# Mutating a nanobody against a bacterial DUF2283 domain-containing protein

The binder, a 116-residue nanobody, covered a face of β-strands and the adjoining loops on a bacterial DUF2283 domain-containing protein. That surface mixed aromatic and aliphatic side chains with scattered charges.

Target sequence: MATVTKPSTKTQQIIARVLDIGRQIAQLGNEDIWLSYDREADVLYVNFGNRQKATDTIALNEIGVLLRYQGKKLVGITVLEVSKRVKGEQG

Starting nanobody: QVQLVESGGGLVRTGGSLRLSCAASGSTFSPEAFKWYRQAPGLQREWIATILVLGIVRYASSVEGRFTGSRENEETVYLYLNNLEPEDTAVYYCEVFYFNIRRSYWGQGTQVTVSS

Here is the predicted structure of the unmutated complex.
């Protein structure tokens, strides 16, 4: 049997984070999810489904979130100041 | 085919002001963001600002307070450059970002020159 190389401690920690993120993403709904993080602006874009057109945007200014709609369907969420967020912002 | 038109550069004295504009056309999708960068000769390109829907703007710390971004509509943004100094001399580039197709487009840039 070939010897399997164990990943480093740093890599193991990254794996743990990615698994946790994946579990949370899978719980967001039944559609494909696309993420883009703009590190310079600290903005996260989240799209639900593929190639949908947002026709309206509602700003939730108190929590720094933009809701992107196509008609009545939520098709995306834009999150501002992502790295500055704390757990349970309302609680 | 997306086309992006930048304008507004020029020569200005120290302490002066300019307004740059960036207009995108040719897509059926609205851009998620317009991003401004600049590049001086021999230096790496520097992010300056990101202008989002509803006119929300994020700034690099190096220009915050002096530069102001605004969004005229879904396809056109401005960058107001105030209190210019010689170190602001650069080619200023606009990038338009269409997240729903995961593509960005760049203009050819507009020269800003600030004299002493």
């Amino acid at each position: 049997m070939a010897t399997v190389t164990k990943p480093s401690t740093k890599t193991q920690q990254i794996i743990a984070r990615v698994l946790d993120i994946g579990r949370q993403i899978a719980q967001l709904g039944n559609e494909d999810i696309w993420l883009s993080y703009d590190r310079e602006a600290d903005v996260l874009y989240v799209n639900f489904g593929n190639r949908q057109k947002a026709t309206d945007t509602i700003a939730l200014n108190e929590i720094g979130v933009l809701l992107r709609y196509q008609g009545k369907k939520l098709v995306g969420i834009t999150v501002l100041e992502v790295s500055k967020r704390v757990k349970g912002e309302q609680g | 085919q997306v086309q992006l038109v930048e304008s507004g550069g020029g020569l200005v004295r120290t302490g002066g002001s300019l307004r740059l504009s960036c207009a995108a056309s040719g897509s059926t999708f609205s851009p998620e963001a317009f991003k401004w960068y600049r590049q001086a000769p021999g230096l790496q390109r520097e992010w300056i600002a990101t202008i989002l829907v509803l006119g929300i703007v994020r700034y690099a710390s190096s220009v915050e307070g002096r530069f102001t971004g605004s969004r005229e509509n879904e396809e056109t943004v401005y960058l107001y450059l105030n209190n210019l100094e010689p170190e602001d001399t650069a080619v200023y580039y606009c990038e338009v970002f269409y997240f729903n197709i995961r593509r960005s487009y760049w203009g050819q840039g507009t020269q800003v020159t600030v004299s002493s």

All structures and binding effects here were computed, so however believable, they remain unmeasured predictions. Numbering is sequential along each chain, not by an antibody scheme. Mutations were always in the binder, and each mutant was made from and compared with the template, the best design up to that point.

## 1. Positions 29, 52 and 56

Phenylalanine 29 to tyrosine, leucine 52 to tryptophan and isoleucine 56 to leucine were predicted to diminish binding sharply. In CDR2, Trp52 hydrogen-bonded to the target's Tyr45 and reached its Leu80, which Leu56 no longer touched. In CDR1, Tyr29 added the target's Gln52. The new contacts did not explain the drop, though the bulky indole may have crowded CDR2.

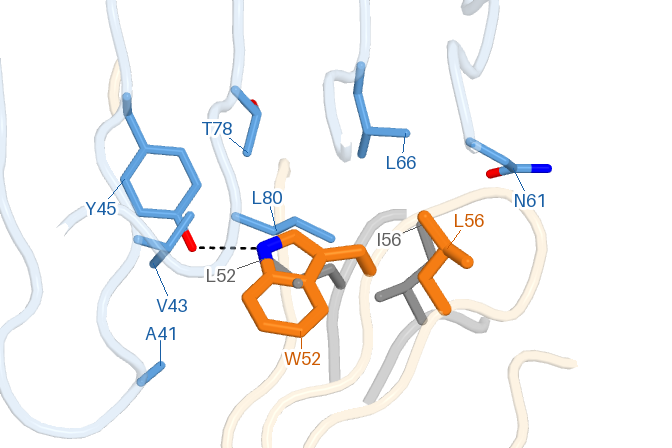
Leucine 52 to tryptophan and isoleucine 56 to leucine near the target's Tyr45, Leu66 and Leu80, with old side chains gray, new ones orange and target residues blue. Only one of the repeated predictions is pictured each time, with dashes for its possible hydrogen bonds; some don't hold up in repeat predictions, and the text doesn't count them.

## 2. Positions 50 and 101

With threonine 50 to glutamate and isoleucine 101 to glutamine, predicted affinity decreased steeply, and the complex could not be modelled reliably. Thr50 had rested against the target's Ala41, near Asp38 and Glu40, so an added negative charge may have been repelled. Ile101 had only grazed the target's Arg51.

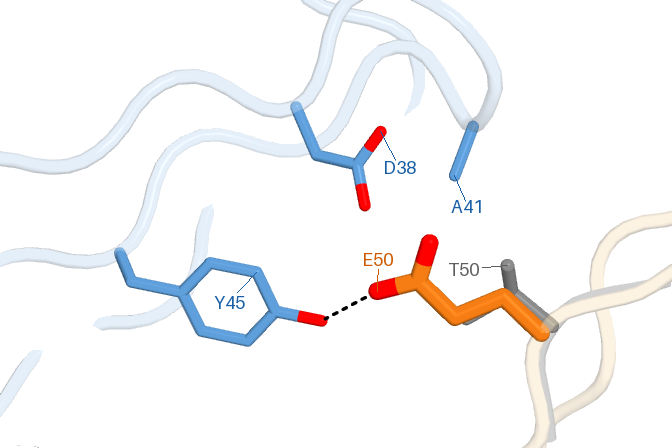
Threonine 50 to glutamate, with the target's Asp38, Ala41 and Tyr45.

## 3. Positions 54 and 99

Leucine 54 to phenylalanine and phenylalanine 99 to tryptophan left predicted affinity about level. Phe54 extended from the target's Thr57 to Ala59 and Leu66. In CDR3, Trp99 gave up the target's Trp34, Ser36 and Tyr45, touching Asn47 and Arg51 instead. Gains and losses may have cancelled.

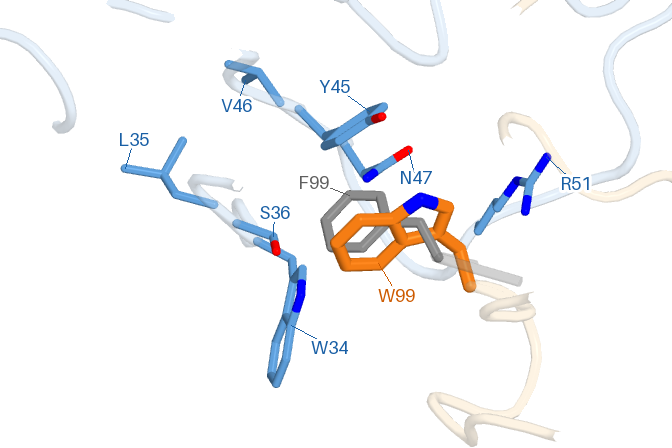
Phenylalanine 99 to tryptophan, with the target's Trp34, Tyr45, Asn47 and Arg51.

## 4. Positions 56, 97 and 102

Isoleucine 56 to phenylalanine, phenylalanine 97 to isoleucine and arginine 102 to glycine were expected to reduce affinity. Phe56 added the target's Ala59, but position 97 lost the target's Tyr45 and position 102 its Trp34. Uncovering those aromatic rings probably outweighed the gain.

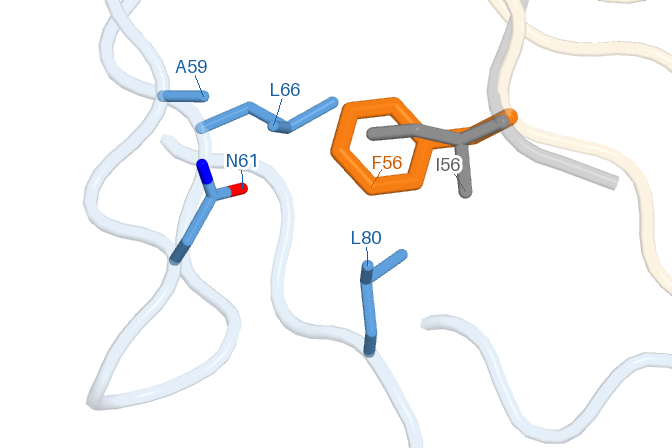
Isoleucine 56 to phenylalanine, with the target's Ala59, Leu66 and Leu80.

## 5. Positions 33, 52 and 54

Predicted affinity fell heavily with alanine 33 to leucine, leucine 52 to isoleucine and leucine 54 to valine. Val54 kept the target's Thr57. Leu33 pressed against the target's Tyr45, while the binder's Glu32, Ile52 and Phe97 all lost that ring, suggesting that the close fit around it was disturbed.

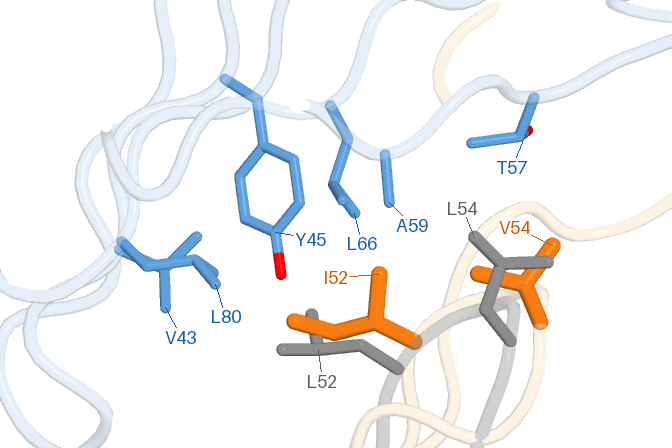
Leucine 52 to isoleucine and leucine 54 to valine, with the target's Val43, Tyr45 and Thr57.

## 6. Positions 58, 97 and 99

Arginine 58 to histidine, phenylalanine 97 to tyrosine and phenylalanine 99 to leucine were predicted to diminish binding. His58 lost the salt bridge to the target's Glu81, and Leu99 covered less of the strands. Tyr97 traded the target's Tyr45 for a hydrogen bond to its Ser36, perhaps a poor exchange for ring packing.

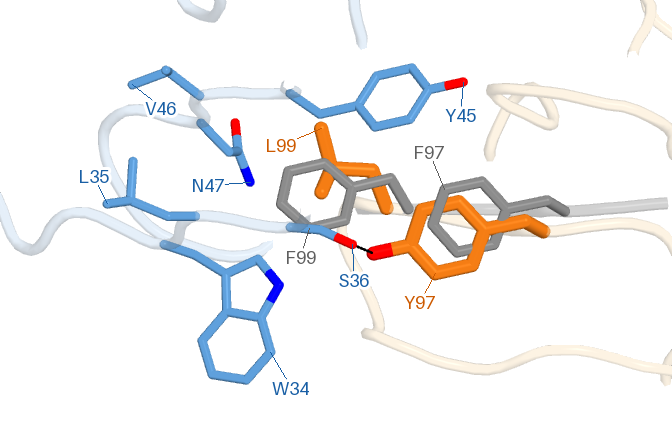
Phenylalanine 97 to tyrosine and phenylalanine 99 to leucine, with the target's Trp34, Ser36 and Tyr45.

## 7. Positions 32, 52 and 100

Glutamate 32 to leucine, leucine 52 to threonine and asparagine 100 to glutamine were expected to reduce affinity greatly. No dependable binding arrangement emerged. Leucine could not replace Glu32's salt bridge to the target's Arg68, and threonine offered less nonpolar surface to its Val43 and Tyr45. Either might have been responsible.

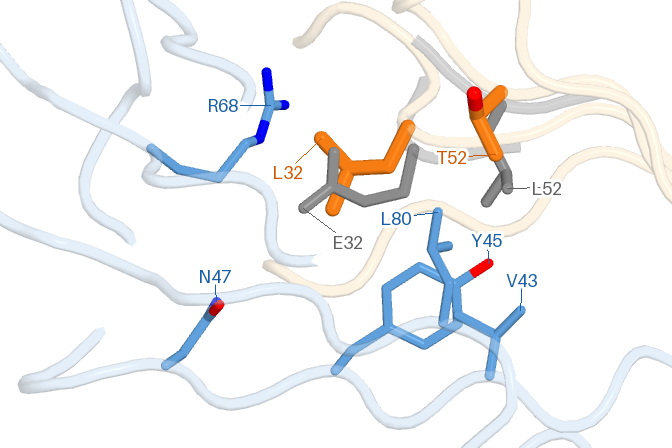
Glutamate 32 to leucine and leucine 52 to threonine, overlaid on the template's pose near the target's Val43, Tyr45 and Arg68.

## 8. Positions 97 and 99

Predicted affinity hardly moved with phenylalanine 97 to tryptophan and phenylalanine 99 to isoleucine. Trp97 switched from the target's Tyr45 to its Trp34, while Ile99 still touched both, along with Asn47. The aromatic patch apparently accepted more than one hydrophobic covering.

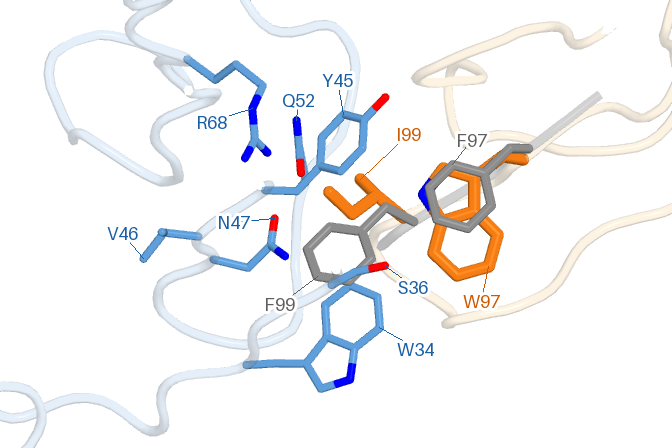
Phenylalanine 97 to tryptophan and phenylalanine 99 to isoleucine, with the target's Trp34, Tyr45 and Asn47.

## 9. Positions 58 and 99

Arginine 58 to methionine and phenylalanine 99 to leucine were predicted to leave binding essentially unchanged. Met58 kept the target's Ala41 and lost the Glu81 salt bridge, but also removed a positive charge near the target's Lys84, which may have compensated. Leu99 held the target's Tyr45 and Asn47. Since mutant 6 shared both Leu99 and the missing bridge, its decline more likely involved Tyr97 or His58 itself.

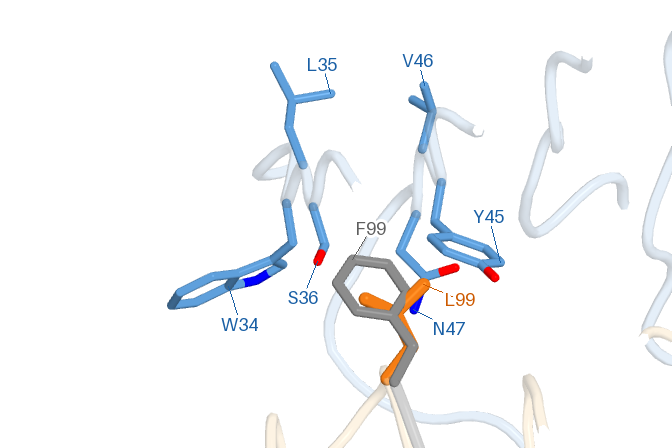
Phenylalanine 99 to leucine, with the target's Trp34, Tyr45 and Asn47.

## 10. Positions 99 and 100

With phenylalanine 99 to valine and asparagine 100 to lysine, predicted affinity decreased. The short valine no longer reached the target's Val46 or Asn47. Lys100 lay against the target's Trp34, whereas asparagine had brushed its Asn47, Arg51 and Gln52. The CDR3 tip may have lost its hold on that side.

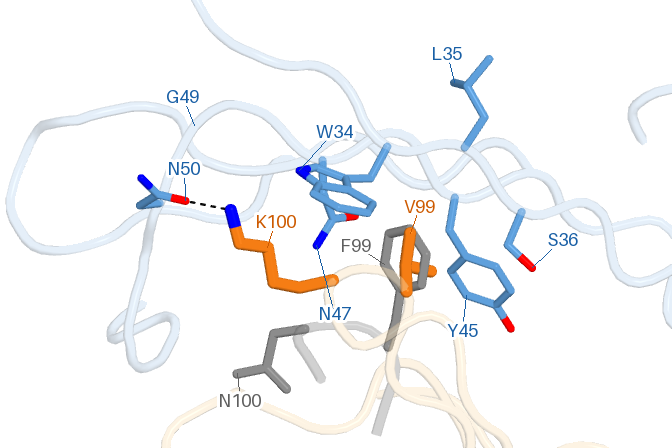
Phenylalanine 99 to valine and asparagine 100 to lysine, with the target's Trp34, Tyr45 and Asn47.

## 11. Positions 32, 52 and 53

Glutamate 32 to histidine, leucine 52 to proline and valine 53 to serine were predicted to diminish binding severely. The binder's placement became uncertain, so new contacts could not be read. The original residues had engaged the target's Val43, Tyr45 and Arg68, and removing the acid along with hydrophobic bulk plausibly undermined that region.

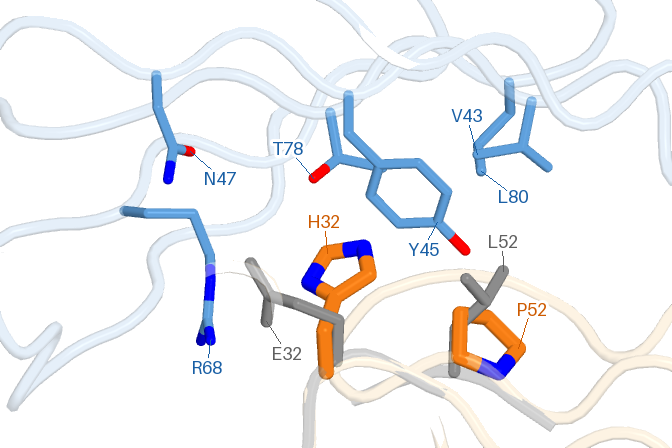
Glutamate 32 to histidine and leucine 52 to proline, superimposed on the template's pose beside the target's Val43, Tyr45 and Arg68.

## 12. Positions 28, 32 and 58

A large decrease in predicted affinity followed threonine 28 to isoleucine, glutamate 32 to lysine and arginine 58 to isoleucine. Lys32 put a positive charge beside the target's Arg68, and the binder shifted. Ile58 lost the target's Glu81, while position 28 remained peripheral. Charge reversal was the likeliest cause, since mutant 9 had tolerated losing the Glu81 bridge.

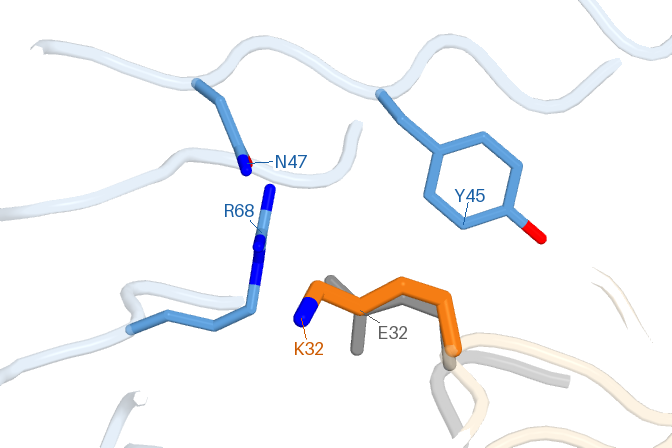
Glutamate 32 to lysine, with the target's Tyr45, Asn47 and Arg68.

## 13. Positions 54, 99 and 102

Leucine 54 to aspartate, phenylalanine 99 to leucine and arginine 102 to threonine were expected to reduce affinity. This time Leu99 preserved phenylalanine's contacts. However, Thr102 scarcely reached the target's Trp34, and Asp54 brought a charge against its nonpolar Leu66. Those two mutations seemed the more probable liabilities.

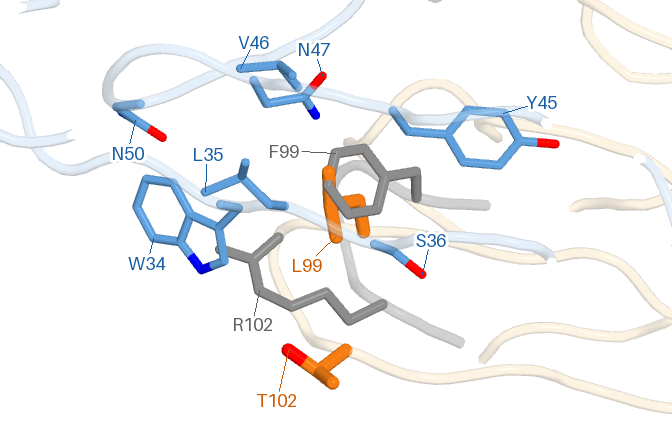
Phenylalanine 99 to leucine and arginine 102 to threonine, with the target's Trp34, Tyr45 and Asn47.

## 14. Positions 53, 54 and 99

Predicted affinity declined with valine 53 to threonine, leucine 54 to asparagine and phenylalanine 99 to tyrosine. Thr53 loosened from the target's Arg68, Asn54 took over the binder's Ile56 contact with the target's Leu66, and Tyr99 lost the target's Trp34. Each mutation added polarity where hydrophobic packing was probably preferable.

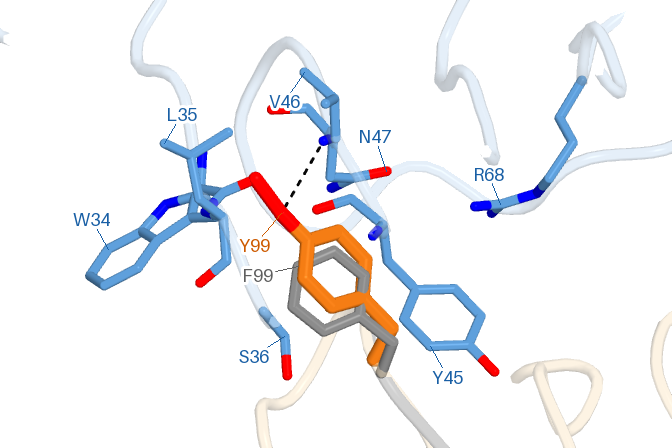
Phenylalanine 99 to tyrosine, with the target's Trp34, Ser36, Tyr45 and Asn47.

## 15. Positions 32 and 99

Glutamate 32 to aspartate and phenylalanine 99 to methionine were predicted to boost binding. Asp32 retained the target's Tyr45 and the Arg68 salt bridge, and Met99 kept most of phenylalanine's footprint. The contacts did not explain the gain, although a shorter acid and a flexible hydrophobic chain may have fitted more comfortably. This mutant became the template.

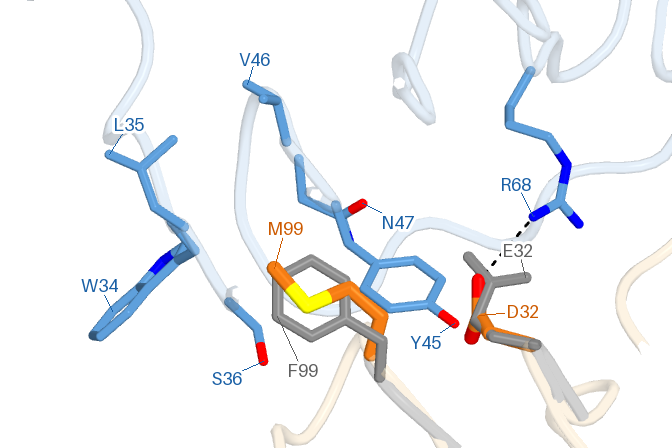
Glutamate 32 to aspartate and phenylalanine 99 to methionine, with the target's Trp34, Tyr45 and Arg68.

## 16. Positions 29, 53 and 97

Predicted affinity increased with phenylalanine 29 to tryptophan, valine 53 to proline and phenylalanine 97 to leucine. Trp29 spanned the target's Arg51 and Lys53, where phenylalanine in this template touched only Arg51. Leu97 kept the target's Tyr45. Pro53 exchanged the target's Arg68 for Leu66, and the binder's Ser30 now hydrogen-bonded to that arginine. These gains may have outweighed a lost hydrogen bond between the binder's Tyr37 and the target's Glu40. All three mutations were carried forward.

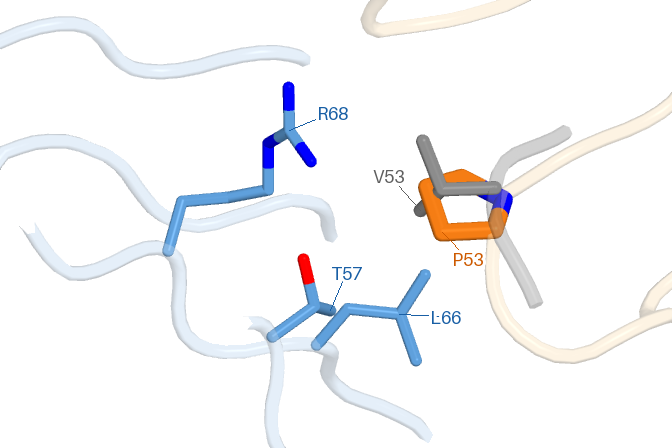
Valine 53 to proline, with the target's Thr57, Leu66 and Arg68.

## 17. Positions 55, 100 and 103

Glycine 55 to glutamate, asparagine 100 to alanine and arginine 103 to glutamate were expected to enhance affinity. Ala100 lost asparagine's contacts with the target's Gln52 but kept a backbone hydrogen bond to its Arg51. Positions 55 and 103 had no stable partner before or after, so the contacts left the gain unexplained. A more negative binder might have suited the target's nearby basic residues. This became the new template.

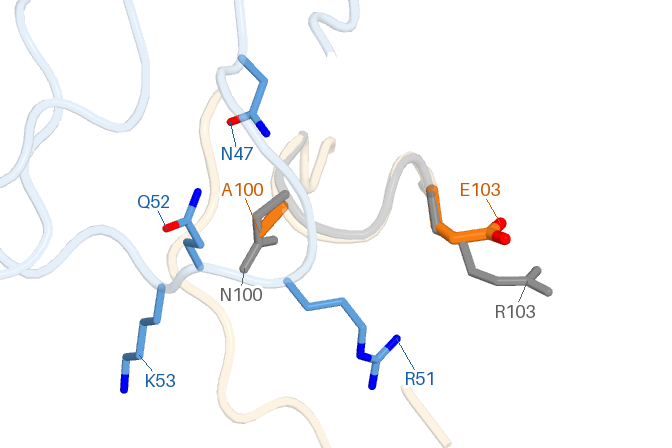
Asparagine 100 to alanine and arginine 103 to glutamate, with the target's Arg51, Gln52 and Lys53.

## 18. Positions 30, 52 and 100

Serine 30 to proline, leucine 52 to isoleucine and alanine 100 to leucine were predicted to diminish binding substantially. Pro30 lost the side-chain hydrogen bond to the target's Arg68, and Ile52 slipped from the target's Tyr45 to Val43. Leu100 reached the target's Lys53, Ala54 and Val75 but lost the backbone bond to Arg51. The binder's Thr28 and Pro31 lost backbone bonds too, and the added packing apparently could not compensate.

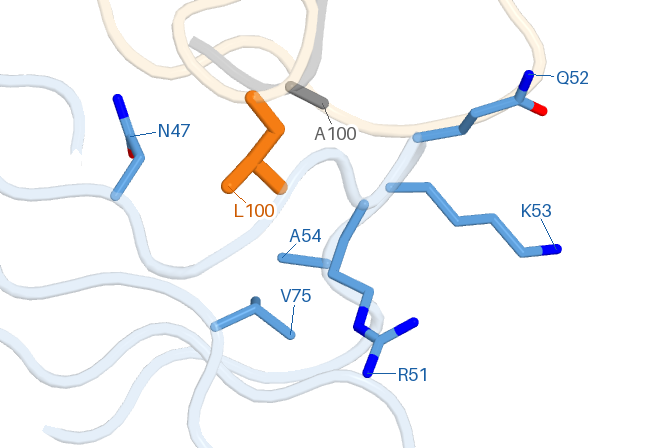
Alanine 100 to leucine, with the target's Arg51, Lys53, Ala54 and Val75.

## What the target wanted

The best design was mutant 17, which combined the mutations of mutants 15, 16 and 17. It had a confidently modelled interface and much higher predicted affinity than the start.

Final nanobody: QVQLVESGGGLVRTGGSLRLSCAASGSTWSPDAFKWYRQAPGLQREWIATILPLEIVRYASSVEGRFTGSRENEETVYLYLNNLEPEDTAVYYCEVLYMAIRESYWGQGTQVTVSS

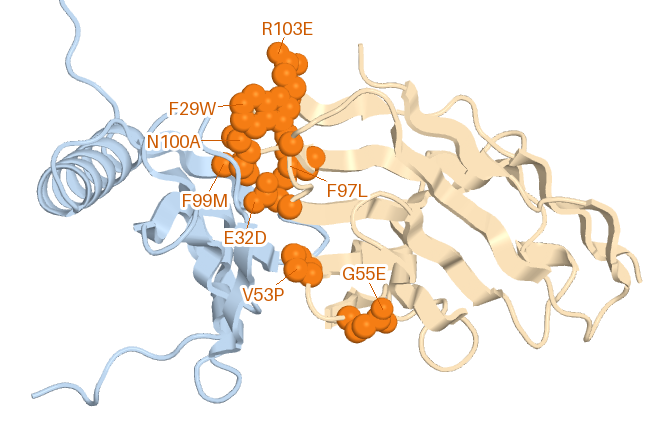
The final complex, with the target pale blue, the binder pale orange and side chains differing from the start as orange spheres.

Because mutations always came in groups, individual preferences were inferences. The predictions favored hydrophobic cover for the target's Tyr45 and Trp34, supplied by the binder's Leu52, Leu97 and Met99 and the long side chain of Arg102. Position 99 tolerated several hydrophobic shapes, whereas every mutant replacing Leu52 had far lower predicted affinity.

They also favored an acid at binder position 32 facing the target's Arg68, supported by hydrogen bonds from Ser30. Nonpolar residues at binder positions 53, 54 and 56 suited the target's Thr57 and Leu66. Against the target's loop around Arg51, the best design used Trp29 and a small Ala100 that preserved the backbone hydrogen bond. The binder's Lys35 kept its salt bridge to the target's Asp38, while Arg58's bridge to the target's Glu81 appeared dispensable.

The predictions argued against removing or reversing the charge at binder position 32, replacing Leu52, shortening Arg102, putting an acid at 50 or a polar residue at 54, and adding bulk at the expense of backbone hydrogen bonds.